# Edits to a nanobody against an archaeal ATP-binding protein

The target is an ATP-binding protein from Candidatus Woesearchaeota, possibly a single domain of it.

Target sequence: METLHQKSPSKMEIFTAIQVCYELNEDNRKREFAGLIGAMKRLRLTKGIILTYDQEDELKIGGKPVVIKPVWKWLVECSHNQ

Starting nanobody, numbered sequentially rather than by an antibody scheme: QVQLQESGGGLVQAGGSLRLSCAASGTTFSIFDYGWYRQAPGKQREWVAGIETDGSTKYADFVKGRFTISRDNAKNTVFLQMNSLKPEDTAVYYCNREIDFGDITVDPWGKGTQVTVSS

Folding the sequences together gives this model.
């Protein structure tokens, strides 16, 4: 599990906590969510992303959006905004 | 897009039973905890019961063994079996996905399902 704090160019989200894993499953979900939530709280971030191989979902945690998104889709969106 | 659909409510006499269902779609059902909540007119929404991915359950003190929460991963559905119903159980019942047993709900609230218990 890896958590990154990212400041993006003006064309991208600049307040995003990013977690990277291959798959969210019963074994890792608590660790992955706890890591992301902790980073968002400590750094007062307004958005979170969990990047996965192929899972997609949307949540709100404390009113703040968290998306689960395939890495390929996130990369396409980043290149589109550059 | 995640959708949670509550159903199974209705009018029942005190001492009766109802089984509520919460059908989930557009999500990986198996990685979330689920909770049931209720809201009576003029009152704040309160947690009723929760179930973890491994089947572990917790209940609010007022349940006192009368309700049982369960989940069926094959049907992407959470259930609340309510027995020995009392008039004070009258409320709209809601489900939500959770990350930590009743502490962090992660979806907008749906329409819920009305439970009315007559004396």
């Amino acid at each position: 599990m890896e958590t990154l704090h990212q400041k993006s160019p003006s064309k991208m989200e600049i307040f995003t906590a990013i977690q990277v894993c291959y798959e969210l499953n019963e074994d890792n979900r608590k660790r992955e969510f706890a890591g992301l939530i902790g980073a968002m709280k400590r750094l007062r971030l307004t958005k979170g992303i969990i990047l996965t191989y192929d899972q997609e979902d949307e949540l709100k945690i404390g009113g703040k959006p968290v998306v689960i998104k395939p890495v390929w889709k996130w990369l396409v969106e980043c290149s589109h905004n550059q | 897009q995640v959708q949670l659909q509550e159903s199974g409510g209705g009018l029942v006499q005190a001492g009766g039973s109802l089984r509520l269902s919460c059908a989930a779609s557009g999500t990986t059902f198996s990685i979330f905890d689920y909770g049931w909540y209720r809201q009576a007119p003029g009152k704040q929404r309160e947690w009723v019961a929760g179930i973890e991915t491994d089947g572990s359950t917790k209940y609010a003190d007022f349940v006192k063994g009368r309700f049982t929460i369960s989940r069926d991963n094959a049907k992407n559905t959470v259930f609340l079996q309510m027995n020995s119903l009392k008039p004070e159980d009258t409320a709209v019942y809601y489900c939500n996905r959770e990350i930590d047993f009743g502490d962090i709900t992660v979806d907008p609230w749906g329409k819920g399902t009305q439970v009315t218990v007559s004396s």

All structures and changes in binding described here are computed, and none has been measured.

## Trial 1: I31F and V106T

The starting design is the first reference. Its Ile31, in CDR1, lies against target Leu24, Asn25 and Arg29, with a backbone hydrogen bond to Arg29. Val106, in CDR3, rests on target Leu59 and pairs its backbone with that of Lys60. With I31F and V106T, computed binding goes down sharply.

Phe31 keeps Leu24 and Arg29 but leaves Asn25. Thr106 stays on Leu59, while the backbone bond to Lys60 passes to binder Asp107. Binder Phe32 also parts from target Phe33. The ring may be too bulky or the hydroxyl poorly suited to a leucine neighbour, but the effects cannot be separated.

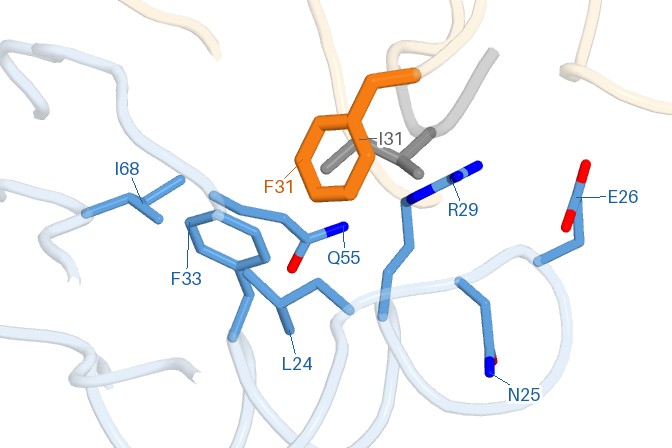
I31F near target Leu24, Asn25 and Arg29, with the old side chain gray, the new one orange and target residues blue. Dashes in these pictures mark polar contacts in a single prediction; the text follows the consensus of the predictions, so the two can differ.

## Trial 2: G26R and I99W

G26R replaces a CDR1 glycine that only grazes target Asp57. I99W enlarges a CDR3 residue that sits against target Phe33 and Ile61. The variant scores below the reference.

Arg26 forms no salt bridge with Asp57 despite its complementary charge. Trp99 retains both hydrophobic partners, but binder Phe32 loses target Phe33. The indole may crowd this patch, although the loss of a flexible glycine could also contribute.

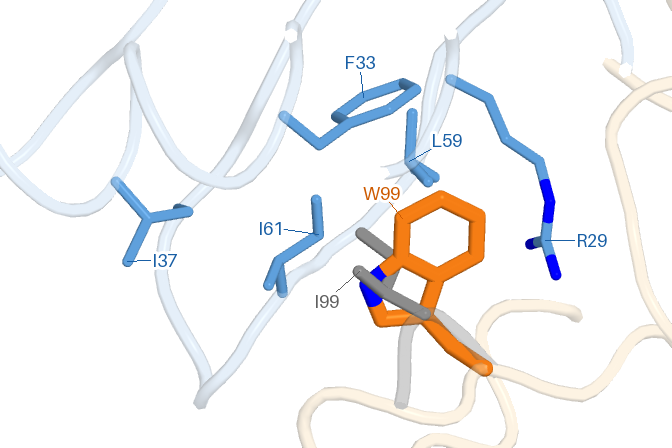
I99W with target Phe33, Ile37, Leu59 and Ile61.

## Trial 3: I31E and I99Y

I31E introduces a charge where isoleucine meets target Leu24, Asn25 and Arg29, and I99Y puts a phenol in place of the isoleucine on target Phe33 and Ile61. The result is a large predicted loss.

The complex cannot be modelled reliably, so no new contacts can be assigned. Making both packing residues more polar plausibly removes too much hydrophobic anchoring.

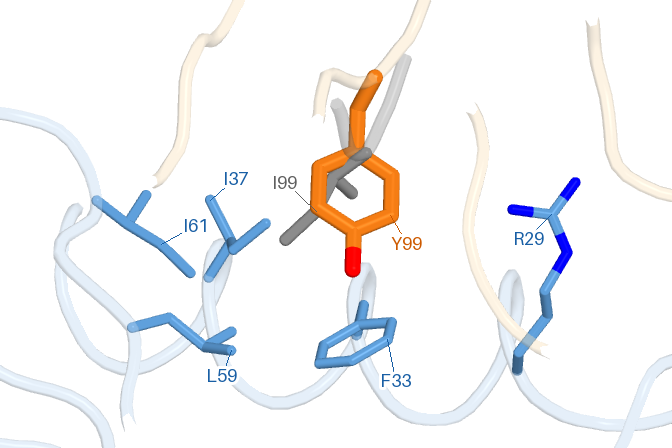
I99Y, with the variant superimposed on the reference pose, near target Phe33, Leu59 and Ile61.

## Trial 4: T28I

Binder Thr28, in CDR1, makes only glancing contact with target Gln55 and Asp57. T28I is expected to be a stronger binder and becomes the reference.

Ile28 nestles against target Gln55, Glu56, Asp57 and Ile68, and its backbone hydrogen-bonds to Asp57. Isoleucine keeps the β-branching of threonine while adding nonpolar surface, which probably fills the site better. The gain comes even though binder Thr53 loses its hydrogen bond to Arg29 and Val106 loses its contacts with Leu59 and Lys60.

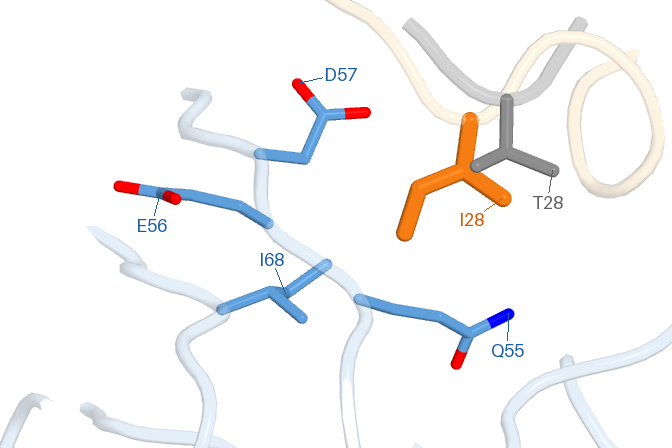
T28I with target Gln55, Glu56, Asp57 and Ile68.

## Trial 5: I28T and I31F

I28T reverts the residue lying against target Gln55, Glu56, Asp57 and Ile68. I31F replaces an isoleucine that now touches target Phe33 as well as Leu24, Asn25 and Arg29. This pair scores far below the reference.

Thr28 has no persistent contact. Phe31 keeps the same neighbours but lacks the backbone hydrogen bond to Arg29. Undoing T28I presumably explains part of the loss, and a second large drop involving I31F suggests that the ring fits poorly.

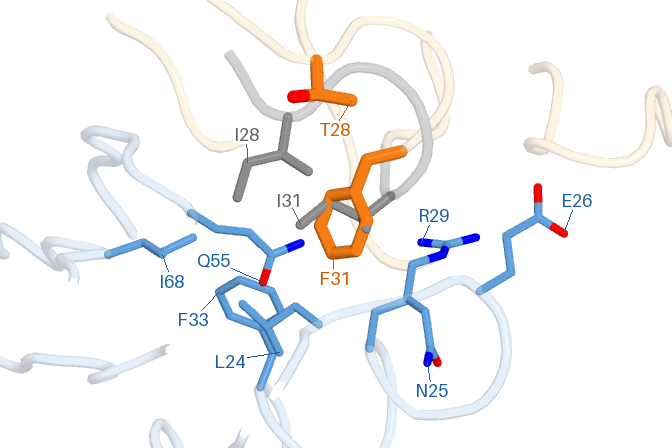
I31F and I28T with target Leu24, Arg29, Phe33, Gln55 and Ile68.

## Trial 6: I28R

I28R exchanges the isoleucine on target Gln55, Glu56, Asp57 and Ile68 for a long, positively charged side chain. Computed binding falls steeply.

Arg28 keeps Gln55 and the backbone bond to Asp57, but gives up the remaining packing and forms no salt bridge. Although its surroundings are acidic, this site appears to reward a snug hydrophobic fit more than an opposite charge.

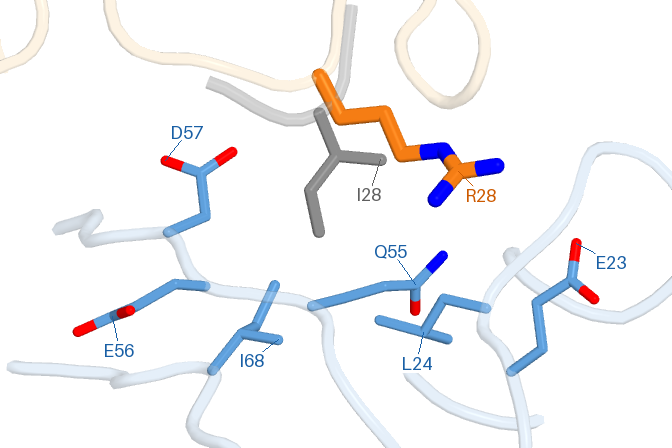
I28R with target Gln55, Glu56, Asp57 and Ile68.

## Trial 7: F32M and R97W

Binder Phe32, in CDR1, leans on target Leu59. Arg97, in CDR3, forms a salt bridge with target Asp57 and a hydrogen bond to the Glu58 backbone. With F32M and R97W, the nanobody is expected to be a much weaker binder.

Met32 merely brushes Arg29 and Leu59, while Trp97 reaches Leu59 but makes neither polar interaction. Binder Ile28 also loses much of its hold. The missing salt bridge is a likely contributor, though the missing phenyl ring may matter too.

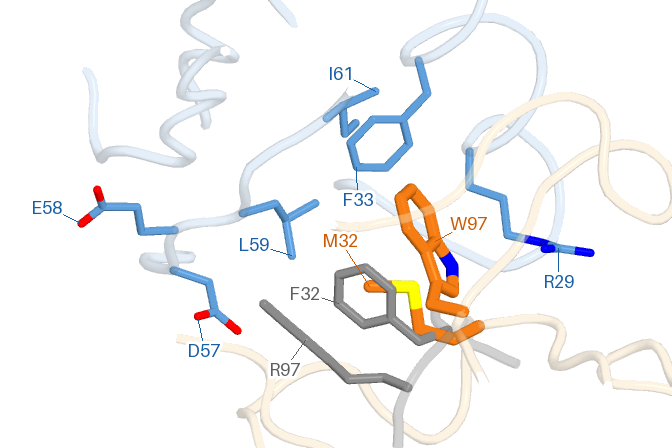
F32M and R97W with target Arg29, Asp57, Glu58 and Leu59.

## Trial 8: S30A and T53V

S30A and T53V each remove a hydroxyl. Binder Ser30, in CDR1, is at the margin of target Glu26, and Thr53, in CDR2, lies against Glu26 and Arg29. Computed binding is essentially unchanged, and the reference stays.

Ala30 makes no lasting contact, and Val53 occupies the same place as the similarly shaped threonine. Neither hydroxyl seems important in this reference.

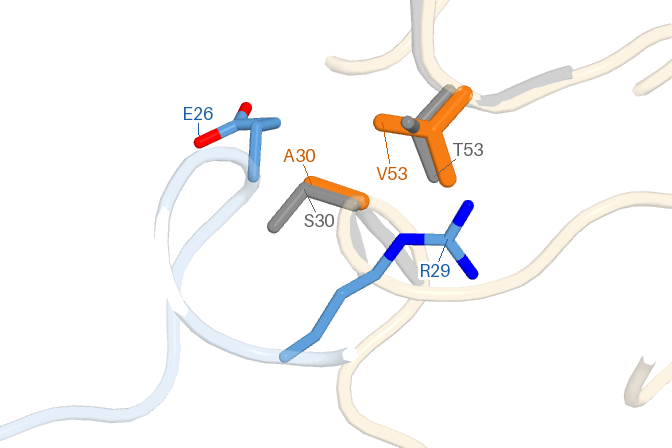
T53V and S30A with target Glu26 and Arg29.

## Trial 9: I31V and R97Y

I31V shortens the side chain on target Leu24, Asn25, Arg29 and Phe33. R97Y replaces the arginine bonded to target Asp57 and the Glu58 backbone. A large predicted loss follows.

No dependable pose emerges. Tyrosine cannot form the salt bridge, and the parallel with R97W suggests that Arg97 is important, but neither trial tests it alone.

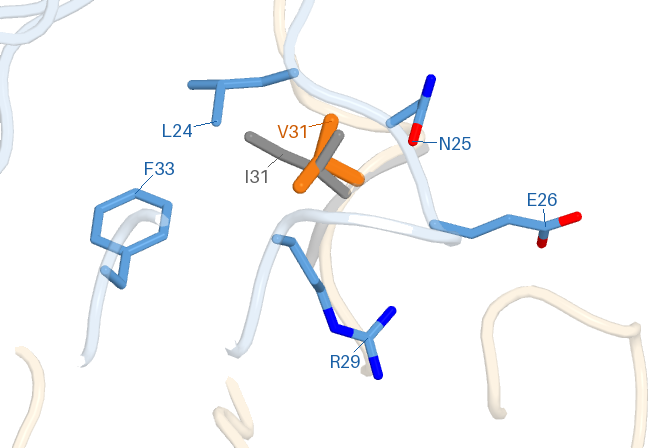
I31V with target Leu24, Asn25, Arg29 and Phe33.

## Trial 10: F32S and D103S

F32S removes the ring resting on target Leu59, and D103S alters a CDR3 aspartate that skims target Ile61 and Gly62. The variant scores far below the reference.

Neither serine engages the target consistently. Because Asp103 is peripheral, the lost packing of binder Phe32 is the more likely cause, though it is not isolated.

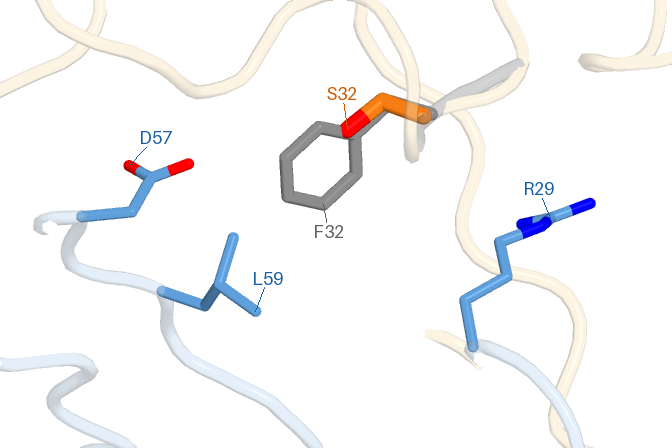
F32S with target Arg29, Asp57 and Leu59.

## Trial 11: E98D and D107E

E98D shortens one acidic CDR3 side chain and D107E lengthens another. Neither original residue has a stable contact with the target. Computed binding goes up, and this variant, which retains T28I, becomes the reference.

Asp98 remains out of contact, whereas Glu107 lies along target Lys60 and pairs with its backbone. Elsewhere, binder Val2 meets Glu58, Glu52 regains a salt bridge with Lys30 and Thr53 hydrogen-bonds to Arg29, while Ile28 leaves Ile68. CDR3 may sit better against the target strand. However, Asp107 makes similar contacts in trials 1 and 6, so these alone do not explain the gain, and neither edit can take sole credit.

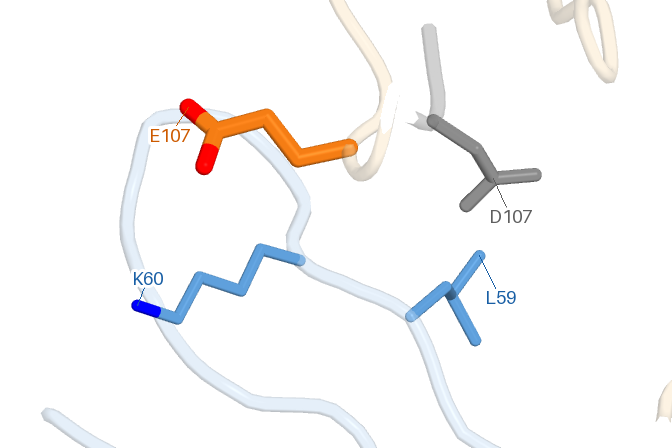
D107E with target Leu59 and Lys60.

## Trial 12: I99L

I99L moves the branch point of a side chain that now touches only target Ile61. The variant scores about level with the reference and is not carried forward.

Leu99 contacts both Phe33 and Ile61 of the target. The patch seems to accept either aliphatic isomer, and the added contact brings no clear benefit.

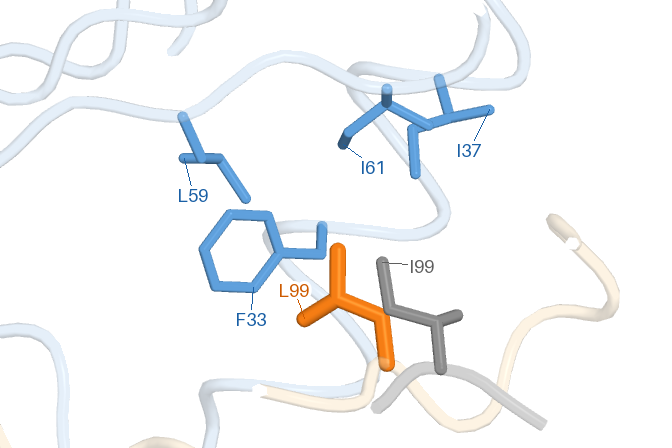
I99L with target Phe33, Ile37, Leu59 and Ile61.

## Trial 13: Y34M

Y34M replaces a CDR1 tyrosine with no regular target partner. There is no appreciable predicted change, so the reference keeps Tyr34.

Met34 also stays clear of the target, which probably explains the indifference.

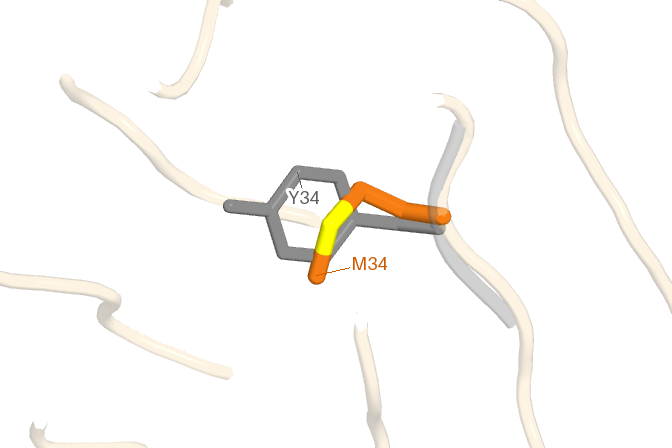
Y34M, with no target residue near enough to be drawn.

## Trial 14: I99L and T105P

I99L, at the contact with target Ile61, is combined with T105P, at a CDR3 residue whose backbone hydrogen-bonds to that of target Gly62. Computed binding holds steady, and neither edit is kept.

Leu99 again reaches target Phe33. Pro105, which has no amide hydrogen to donate, loses the Gly62 bond. Since I99L alone is neutral, that bond appears dispensable.

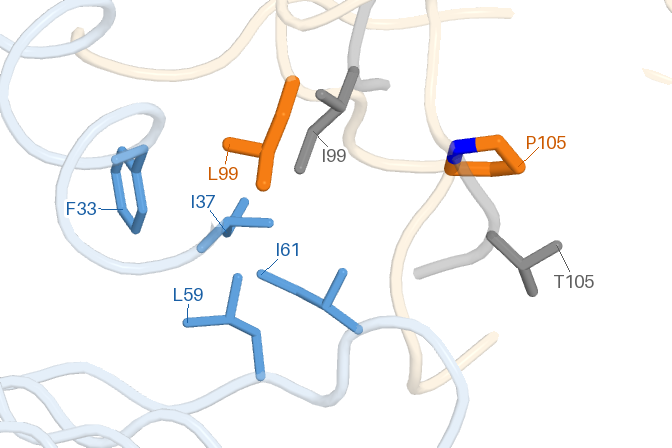
I99L and T105P with target Phe33, Leu59 and Ile61.

## Trial 15: F32Y

F32Y adds a hydroxyl to the binder ring that lies against target Phe33 and Leu59. The variant is expected to bind about as well as the reference, which is retained.

Tyr32 keeps Phe33 and trades Leu59 for packing and a hydrogen bond with Asp57. Set beside the methionine and serine variants, this suggests that the ring matters more than the hydroxyl.

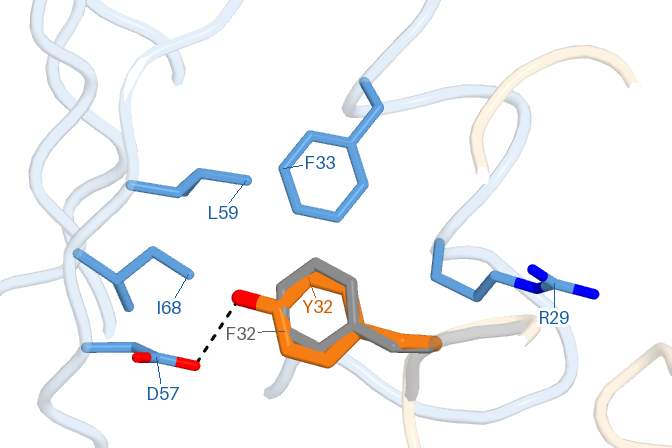
F32Y with target Phe33, Asp57 and Leu59.

## Trial 16: V106Q

V106Q puts a longer, polar side chain where binder Val106 again rests on target Leu59. The outcome is a predicted loss.

Gln106 leaves Leu59 to lie along Lys60 and hydrogen-bond to its backbone. Binder Glu107 loses its own backbone bond to Lys60, and the Glu52 salt bridge with Lys30 disappears. The new hydrogen bond probably displaces an existing one at the cost of hydrophobic packing.

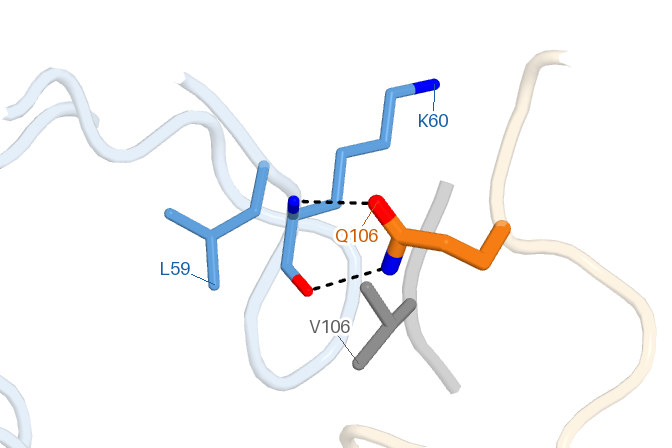
V106Q with target Leu59 and Lys60.

## Final design

The best design is that of trial 11, carrying T28I, E98D and D107E. It scores above the starting nanobody, and its interface is modelled with moderate confidence.

Final sequence: QVQLQESGGGLVQAGGSLRLSCAASGTIFSIFDYGWYRQAPGKQREWVAGIETDGSTKYADFVKGRFTISRDNAKNTVFLQMNSLKPEDTAVYYCNRDIDFGDITVEPWGKGTQVTVSS

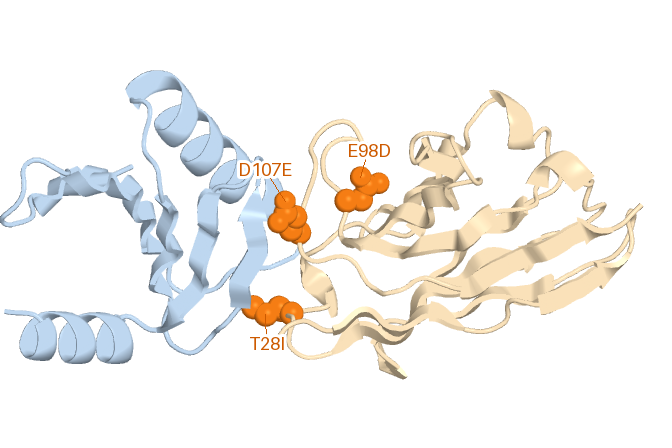
The whole final complex, with the target pale blue, the binder pale orange and the side chains that differ from the start as orange spheres.

## What the predictions favor

The predictions favor compact hydrophobic side chains in the binder: isoleucine at 28 against target Gln55 and Asp57, isoleucine at 31 against Leu24, Asn25, Arg29 and Phe33, isoleucine or leucine at 99 against Ile61, and valine at 106 against Leu59. Position 32 suits phenylalanine or tyrosine beside target Phe33.

Around this packing, binder Arg97 pairs with target Asp57, Asp33 with Arg29 and Glu52 with Lys30, although the latter pairs are never edited. Asp98 and Glu107 are favored together, with Glu107 running along target Lys60. Binder positions 30, 34, 53 and 105 tolerate the substitutions tried.

The clearest edits to avoid are arginine or a return to threonine at 28, and glutamine at 106. On the weaker evidence of paired edits, the predictions also disfavor replacing Ile31 or Arg97, removing the ring at 32, and placing a large aromatic at 99.